The target is a Ras-associating domain-containing protein from Biomphalaria.

Target sequence: MADISRAEASKDGHIAARIIYPNGSQLKKQLPLVDRDGDDMTYGEIKKNLLAEQEPGLDPKSYYLVLIEENNCIMPDDAYIVDSLQQLLLKTPPTFTFQRK

Starting nanobody, numbered sequentially along the chain: QVQLQESGGGLVQAGGSLRLSCAASGNISSIVGMGWYRQAPGKERELVASIILDVSITYADSVKGRFTISRDNAKNTVYLQMNSLKPEDTAVYYCAARPYGSGGLKFNGVEAFSYWGQGTQVTVSS

The two are predicted to dock like this:
């Protein structure tokens, strides 16, 4: 039961996350594991897409994406979401925010 | 190290069914995903189905609707239920596992999967 429910919440190659944006808004988003070319998705691409969608005037290069539950761990732009899944799945859901560089 | 052991291959008539099993042992916590690939003579190894934890299931277009991948986490075992088998499904089927830290490759590419079983033959007769 619980495993099936968790799988349904994260299915179709996405992981559910709560995002706290620089403007203070908080939204639930589905973060993809793979990009449109079939390559492993990076946190840099995720960060860029999240800001473009909700705060398009902000420069993604001016912010770190951080995972709050892991002591505001900075997610490097060239790191891959698939390699973080063990950490992320311990959260219900994981929470990311942005820190100004 | 991770060891993978396939079972369940064999000879079956077209339209029939088989169920493949792949048991994983060793350092299970180091793998993020498992899957099935197949290779027919003279062809490259191709993805059949993959399962990444409880987050992502992928099928090759040629098997969608006929094959189902599933996982029993308690047994560290992945299954491939193969229904409505066709002669073109004839191949050696390999279980494979993807470790953490192999990012930067095609998500379901052969190169991202570092562990492989010995393969099990599936033959579908007309």

All structures and effects of substitutions here are computed predictions, not measurements.

## Design 1: V55Y/G103H

The binder's Val55, in CDR2, lies against target Ser10, Leu33 and Leu89 and shares a backbone hydrogen bond with Gly13. In CDR3, the Gly103 backbone bonds to target Asp83. With both replaced, the nanobody is far less likely to bind, by the model. No reliable complex emerges; either new ring may be too bulky for its site.

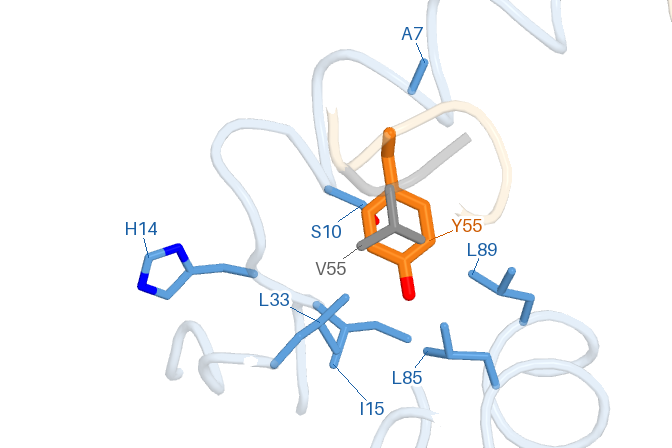
V55Y overlaid on the earlier pose near target Ser10, Leu33 and Leu89, with the old side chain gray, the new one orange and target residues blue. The close-ups each come from a single predicted structure, whose polar contacts are dashed; a bond that most other predictions lack is treated as absent in the text.

## Design 2: L53E/V55L

In the starting binder, Leu53 touches target Leu85 and Leu89, beside Val55 on Leu33 and Leu89. The pair is predicted to improve binding greatly and becomes the current lead.

Leu55 keeps the bond to target Gly13 and the Leu33 contact, trading Ser10 and Leu89 for Ile15 and Leu85. Its longer side chain may fill this hydrophobic patch better. Glu53 still touches both target leucines, plausibly through its methylene groups. Elsewhere, binder Tyr100 reaches target Leu85, and the Ser29 and Ser102 backbones bond to target Gln86 and Asp83, respectively. Neither substitution can be credited alone.

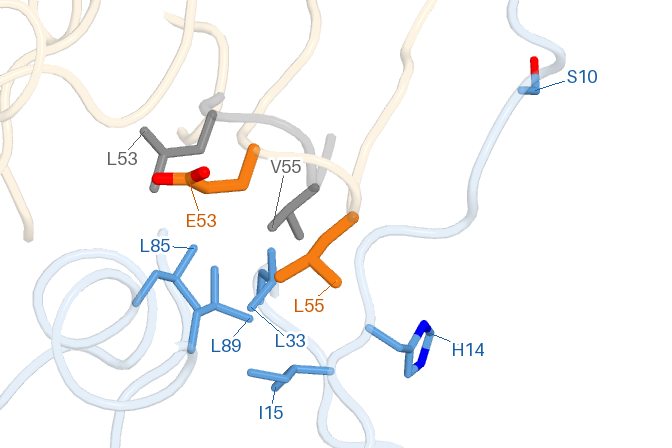
L53E/V55L beside target Ile15, Leu33, Leu85 and Leu89.

## Design 3: S56Y/I57W

Binder Ser56 only grazes the target, while Ile57 runs along target Glu8 to Lys11 and pairs with the Lys11 backbone. Predicted binding is severely impaired. Tyr56 gains target Gly13 and Val34, but Trp57 hardly reaches Lys11 and loses the backbone bond, which probably outweighs the added packing.

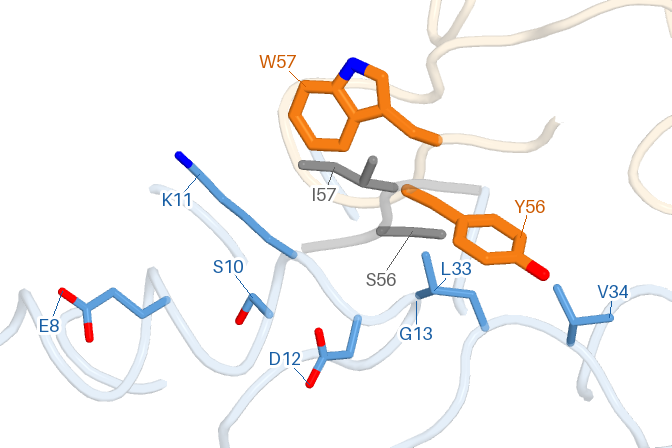
S56Y/I57W near target Lys11, Gly13 and Val34.

## Design 4: E53M/G104S

The current lead's Glu53 rests on target Leu85 and Leu89, and its Gly104 backbone bonds to target Asp40. The model finds this design much less likely to bind and cannot place it with confidence. Methionine should suit a leucine surface, so suspicion falls tentatively on losing glycine's flexibility.

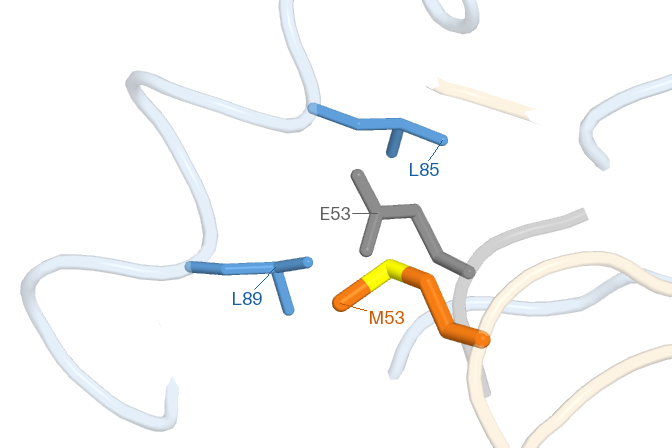
E53M superposed on the earlier pose, by target Leu85 and Leu89.

## Design 5: E53L/Y100P

Binder Glu53, on target Leu85 and Leu89, reverts to leucine. Tyr100 covers target Asp83, Leu85 and Gln86 and bonds to the Gln86 backbone. These substitutions are predicted to impair binding sharply, leaving no dependable pose. Leu53 is tolerated in the starting design, so proline is the likelier cause: it removes the aromatic ring and constrains CDR3.

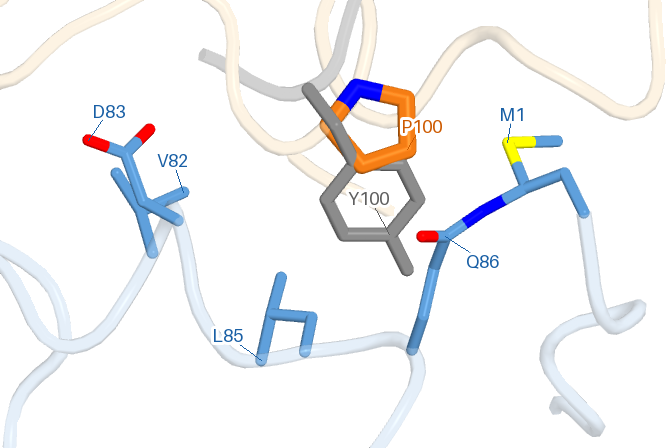
Y100P near target Asp83, Leu85 and Gln86.

## Design 6: V32L/P99L

Val32 in CDR1 touches target Val82 and Leu85; Pro99 in CDR3 has no consistent partner. By the model, this design is more likely to bind, and it becomes the current lead.

Leu32 touches only target Val82, and Leu99 still makes no steady contact. Binder Leu55 adds target Leu89, while binder Arg98 leaves Val82. These contacts do not explain the gain, though removing proline might let CDR3 settle more comfortably.

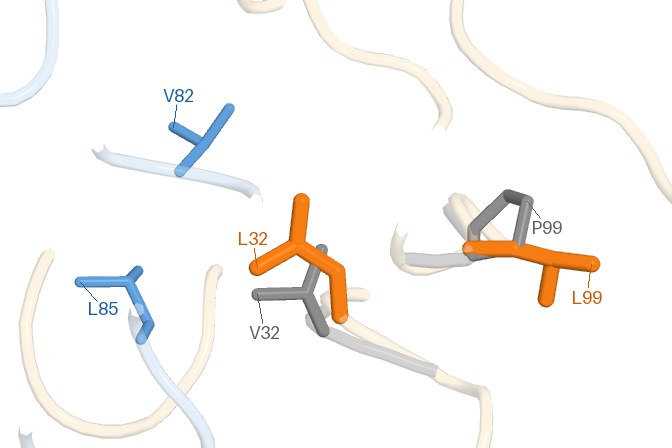
V32L/P99L with target Val82 and Leu85.

## Design 7: L105N/S114G

Binder Leu105 holds target Asp40 through backbone hydrogen bonds, and Ser114 has no regular contact. The substitutions are predicted to improve binding, and both join the current lead.

Asn105 keeps the same bonds, Gly114 remains unengaged, and the binder's Asp54 backbone gains a bond to target Lys11. A polar side chain may suit this acidic target loop better than leucine, but its effect cannot be separated from that of Gly114.

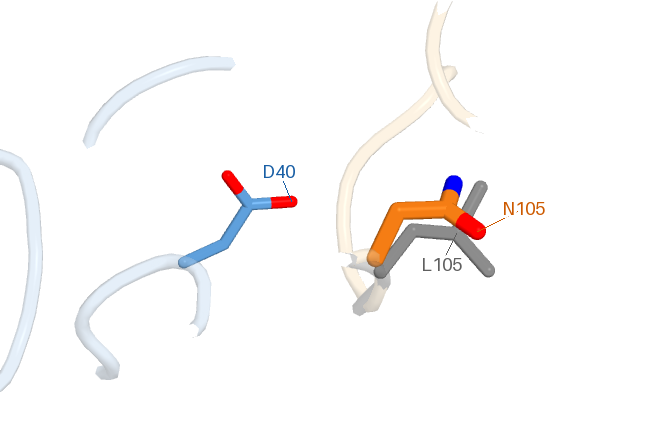
L105N beside target Asp40.

## Design 8: L32P/I57V

Binder Leu32 meets target Val82, while Ile57 lies against target Lys11 and pairs with its backbone. Binding becomes far less likely, by the model, with no clear docking arrangement. Proline may distort CDR1, or the shorter valine may support the Lys11 pairing poorly.

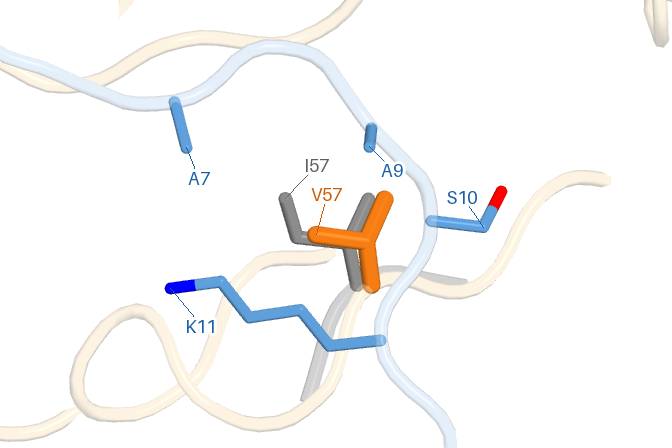
I57V overlaid on the earlier pose, near target Ser10 and Lys11.

## Design 9: L32R/G104R

Arginine replaces both binder Leu32, which touches target Val82, and Gly104, whose backbone bonds to target Asp40. The prediction is a large impairment of binding, and the pose is uncertain. A charge beside hydrophobic Val82 could be costly, as could a long side chain in the glycine-rich stretch of CDR3.

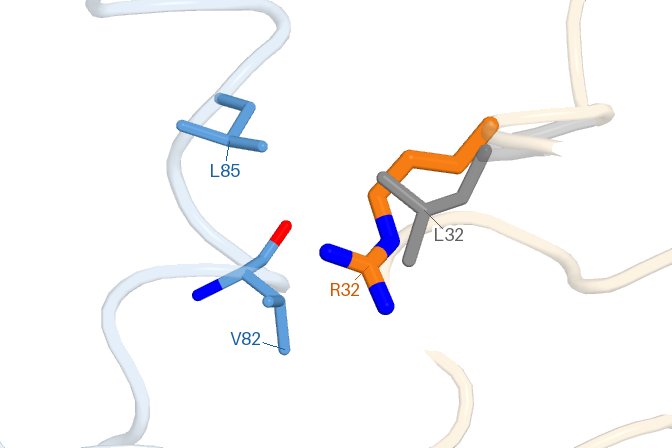
L32R placed on the earlier pose, by target Val82 and Leu85.

## Design 10: L55I/G104R

Binder Leu55 sits among target Ile15, Leu33, Leu85 and Leu89; Gly104 bonds to target Asp40. This combination is predicted to impair binding greatly.

Ile55 trades target Ile15 for Ser10 and adds a backbone bond to Asp12. Arg104 lies against target Tyr80 and loses the Asp40 bond, forming no salt bridge in its place. Binder Asp54 and Ile57 both release target Lys11, suggesting that CDR2 is disturbed as well as CDR3.

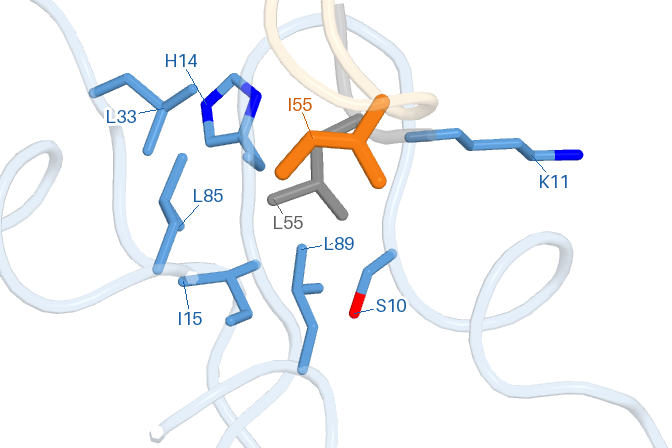
L55I among target Ser10, Ile15, Leu33, Leu85 and Leu89.

## Design 11: Y100D/G104N

The current lead's Tyr100 spans target Val82, Asp83, Leu85 and Gln86, while Gly104 engages target Asp40. The resulting design is much less likely to bind, by the model. Its placement is unresolved. Aspartate removes a broad packing surface and may repel target Asp83, and asparagine may restrict the loop.

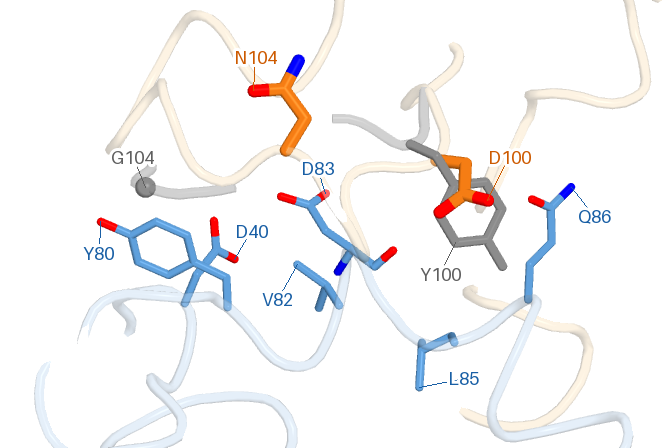
Y100D/G104N superposed on the earlier pose, near target Asp40, Asp83 and Gln86.

## Design 12: L32Y/S102G

Binder Leu32 contacts target Val82, and the Ser102 backbone bonds to target Asp83. Changing both strongly impairs predicted binding, and no trustworthy complex forms. Tyrosine may crowd the Val82 site; glycine can still make a backbone bond but might loosen CDR3 too much.

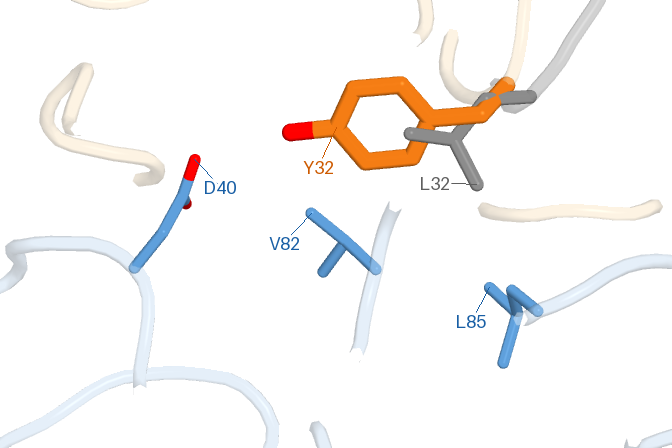
L32Y near target Asp40, Val82 and Leu85.

## Design 13: Y59R/G101T

Binder Tyr59 brushes target Glu8, and the Gly101 backbone bonds to target Asp83. The model rates binding as far less likely and offers no firm pose. Arginine could in principle pair with Glu8, but a branched threonine may disrupt the turn around Asp83.

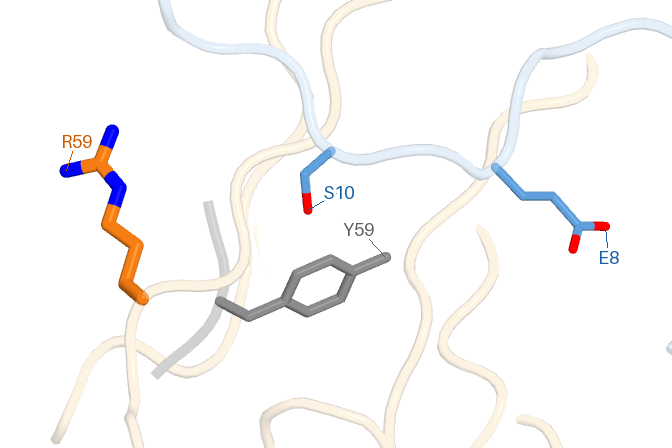
Y59R overlaid on the earlier pose, by target Glu8 and Ser10.

## Design 14: L55V/N105P

Binder Leu55, in the target's hydrophobic patch, returns to valine, and proline replaces Asn105, whose backbone holds target Asp40. Binding is predicted to be heavily impaired.

Val55 retains target Gly13, Leu33 and Leu89 but loses Ile15 and Leu85. Pro105 only skims target Asp39, and the Asp40 bonds vanish, consistent with proline lacking an amide hydrogen. Both losses probably matter.

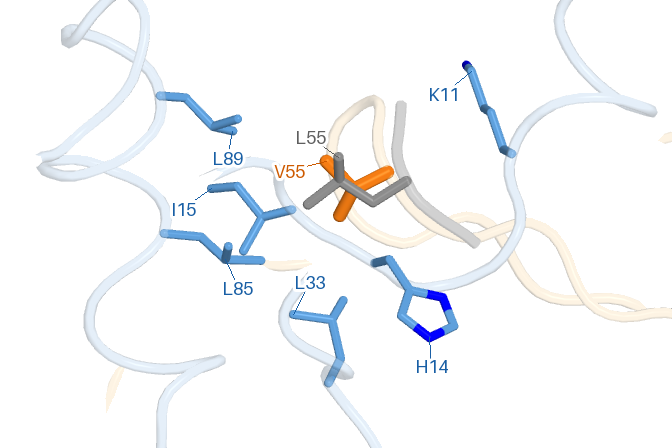
L55V among target Ile15, Leu33, Leu85 and Leu89.

## Design 15: S29H/E53W

The binder's Ser29 backbone bonds to target Gln86, and Glu53 lies on target Leu85 and Leu89. By the model, the new design is far less likely to bind. His29 loses the hydrogen bond, Trp53 touches only the same leucines, and binder Ile57 stops packing against target Lys11. The extra bulk may shift the binder without reaching new partners.

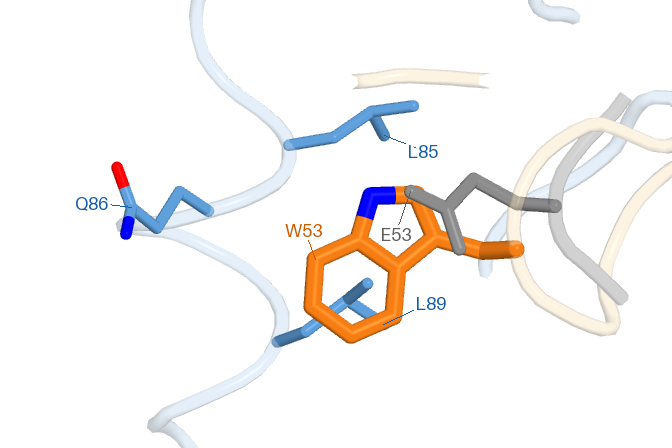
E53W beside target Leu85, Gln86 and Leu89.

## Design 16: I57N/F107D

Binder Ile57 holds target Lys11. Phe107 nestles against target Leu33, Val34 and Val82 and pairs with the Gly38 backbone. The substitutions are predicted to impair binding severely, with no convincing pose. Putting a carboxylate on a hydrophobic site bordered by aspartates is probably unfavorable, though Asn57 may contribute.

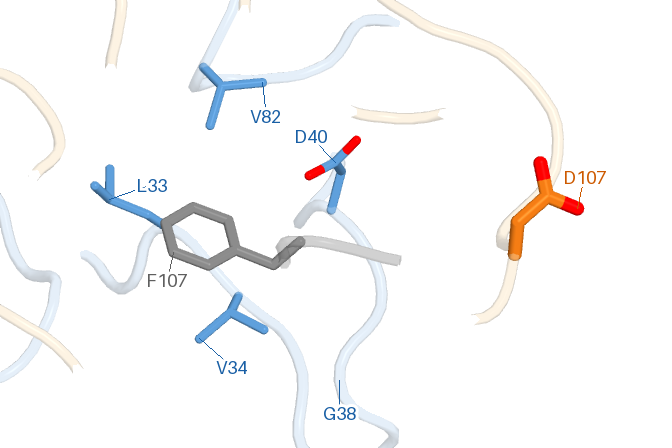
F107D placed on the earlier pose, among target Leu33, Val34 and Val82.

## Design 17: L55I/Y100F

Binder Leu55 occupies the patch around target Ile15 and Leu85, while Tyr100 lies along the target helix and bonds to the Gln86 backbone. This pair makes binding much less likely, by the model.

Phe100, lacking the hydroxyl, loses that bond and touches only Gln86. Ile55 leaves target Leu85 and gains Ser10, Lys11 and a bond to Asp12. Binder Ser29 and Leu32 also lose their helix contacts. The hydroxyl may anchor this region, but isoleucine again moves toward Ser10, as in design 10, and could be responsible.

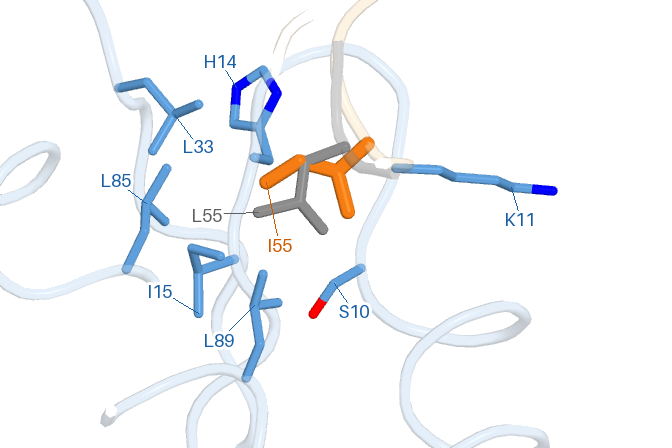
L55I with the old binder laid onto the new pose, near target Ser10, Lys11 and Leu85.

## Design 18: I57V/G104A

Binder Ile57, against target Lys11, loses a methyl group, and Gly104, bonded to target Asp40, gains one. A large impairment of binding is predicted, and the complex is poorly defined. Even alanine may be too much at position 104, although Val57 also appears in design 8 and remains suspect.

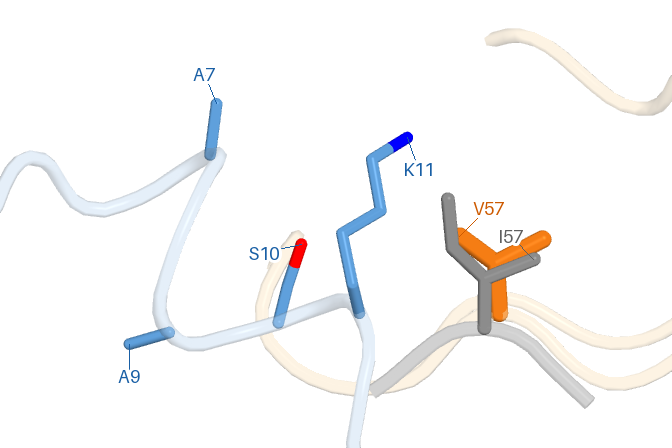
I57V near target Ala9, Ser10 and Lys11.

## Design 19: E53F/K106V

Binder Glu53 contacts target Leu85 and Leu89. Lys106 forms a salt bridge with target Asp39 and bonds to the Asp37 backbone. The model judges this design far less likely to bind and finds no secure placement. Valine cannot reproduce lysine's polar interactions, a plausible cause alongside the bulk of Phe53.

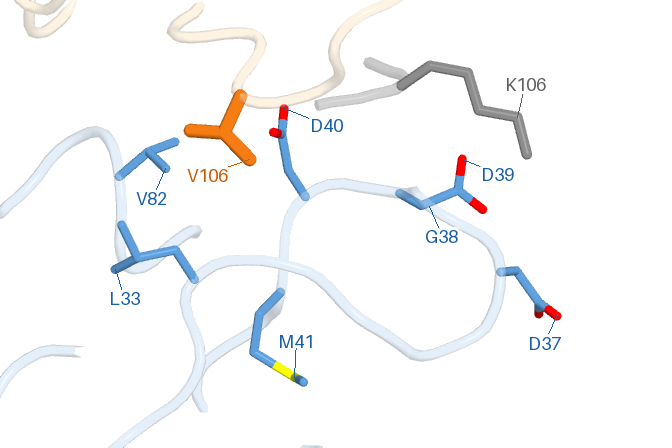
K106V superposed on the earlier pose, near target Asp37, Asp39 and Asp40.

## Overall best design and target preferences

Design 7 is the best overall. It carries V32L/L53E/V55L/P99L/L105N/S114G and is far more likely to bind than the start, by the model.

Final sequence: QVQLQESGGGLVQAGGSLRLSCAASGNISSILGMGWYRQAPGKERELVASIIEDLSITYADSVKGRFTISRDNAKNTVYLQMNSLKPEDTAVYYCAARLYGSGGNKFNGVEAFGYWGQGTQVTVSS

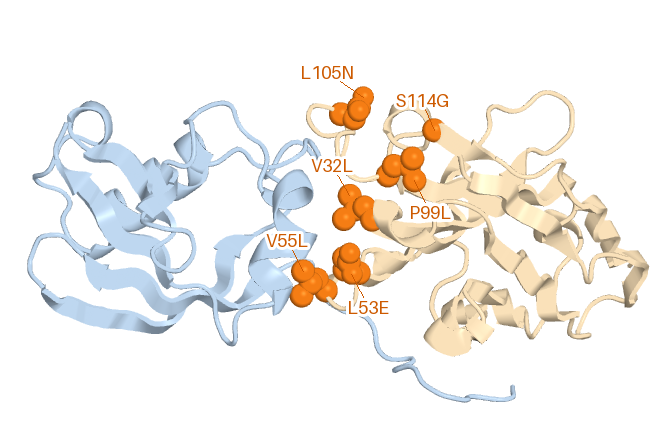
The final complex, with the target pale blue, the binder pale orange and side chains that differ from the start as orange spheres.

The predictions favor a binder that covers the target's hydrophobic surface and hydrogen-bonds to the flanking loops. Because substitutions come in pairs, preferences at single positions are inferences.

On the hydrophobic surface, they favor Leu55 against target Ile15, Leu33, Leu85 and Leu89, aromatic Phe107 against target Leu33, Val34 and Val82, and a medium aliphatic residue such as Leu32 on Val82. Along the target helix, they favor Tyr100 with its hydroxyl, and Glu53 over the hydrophobic alternatives tried.

Around the edges, they favor Ile57 paired with target Lys11, and positive Arg98 and Lys106 opposite target Asp40 and Asp39. Binder residues 101 to 105 present their backbone to target Asp83 and Asp40, and fare best with glycine at 101, 103 and 104, serine at 102 and asparagine at 105.

The predictions argue against adding side chains to those glycines, placing proline at binder positions 32, 100 or 105, putting aromatic bulk at 32, 53 or 55 to 57, and replacing Tyr100 or Phe107 with an acid.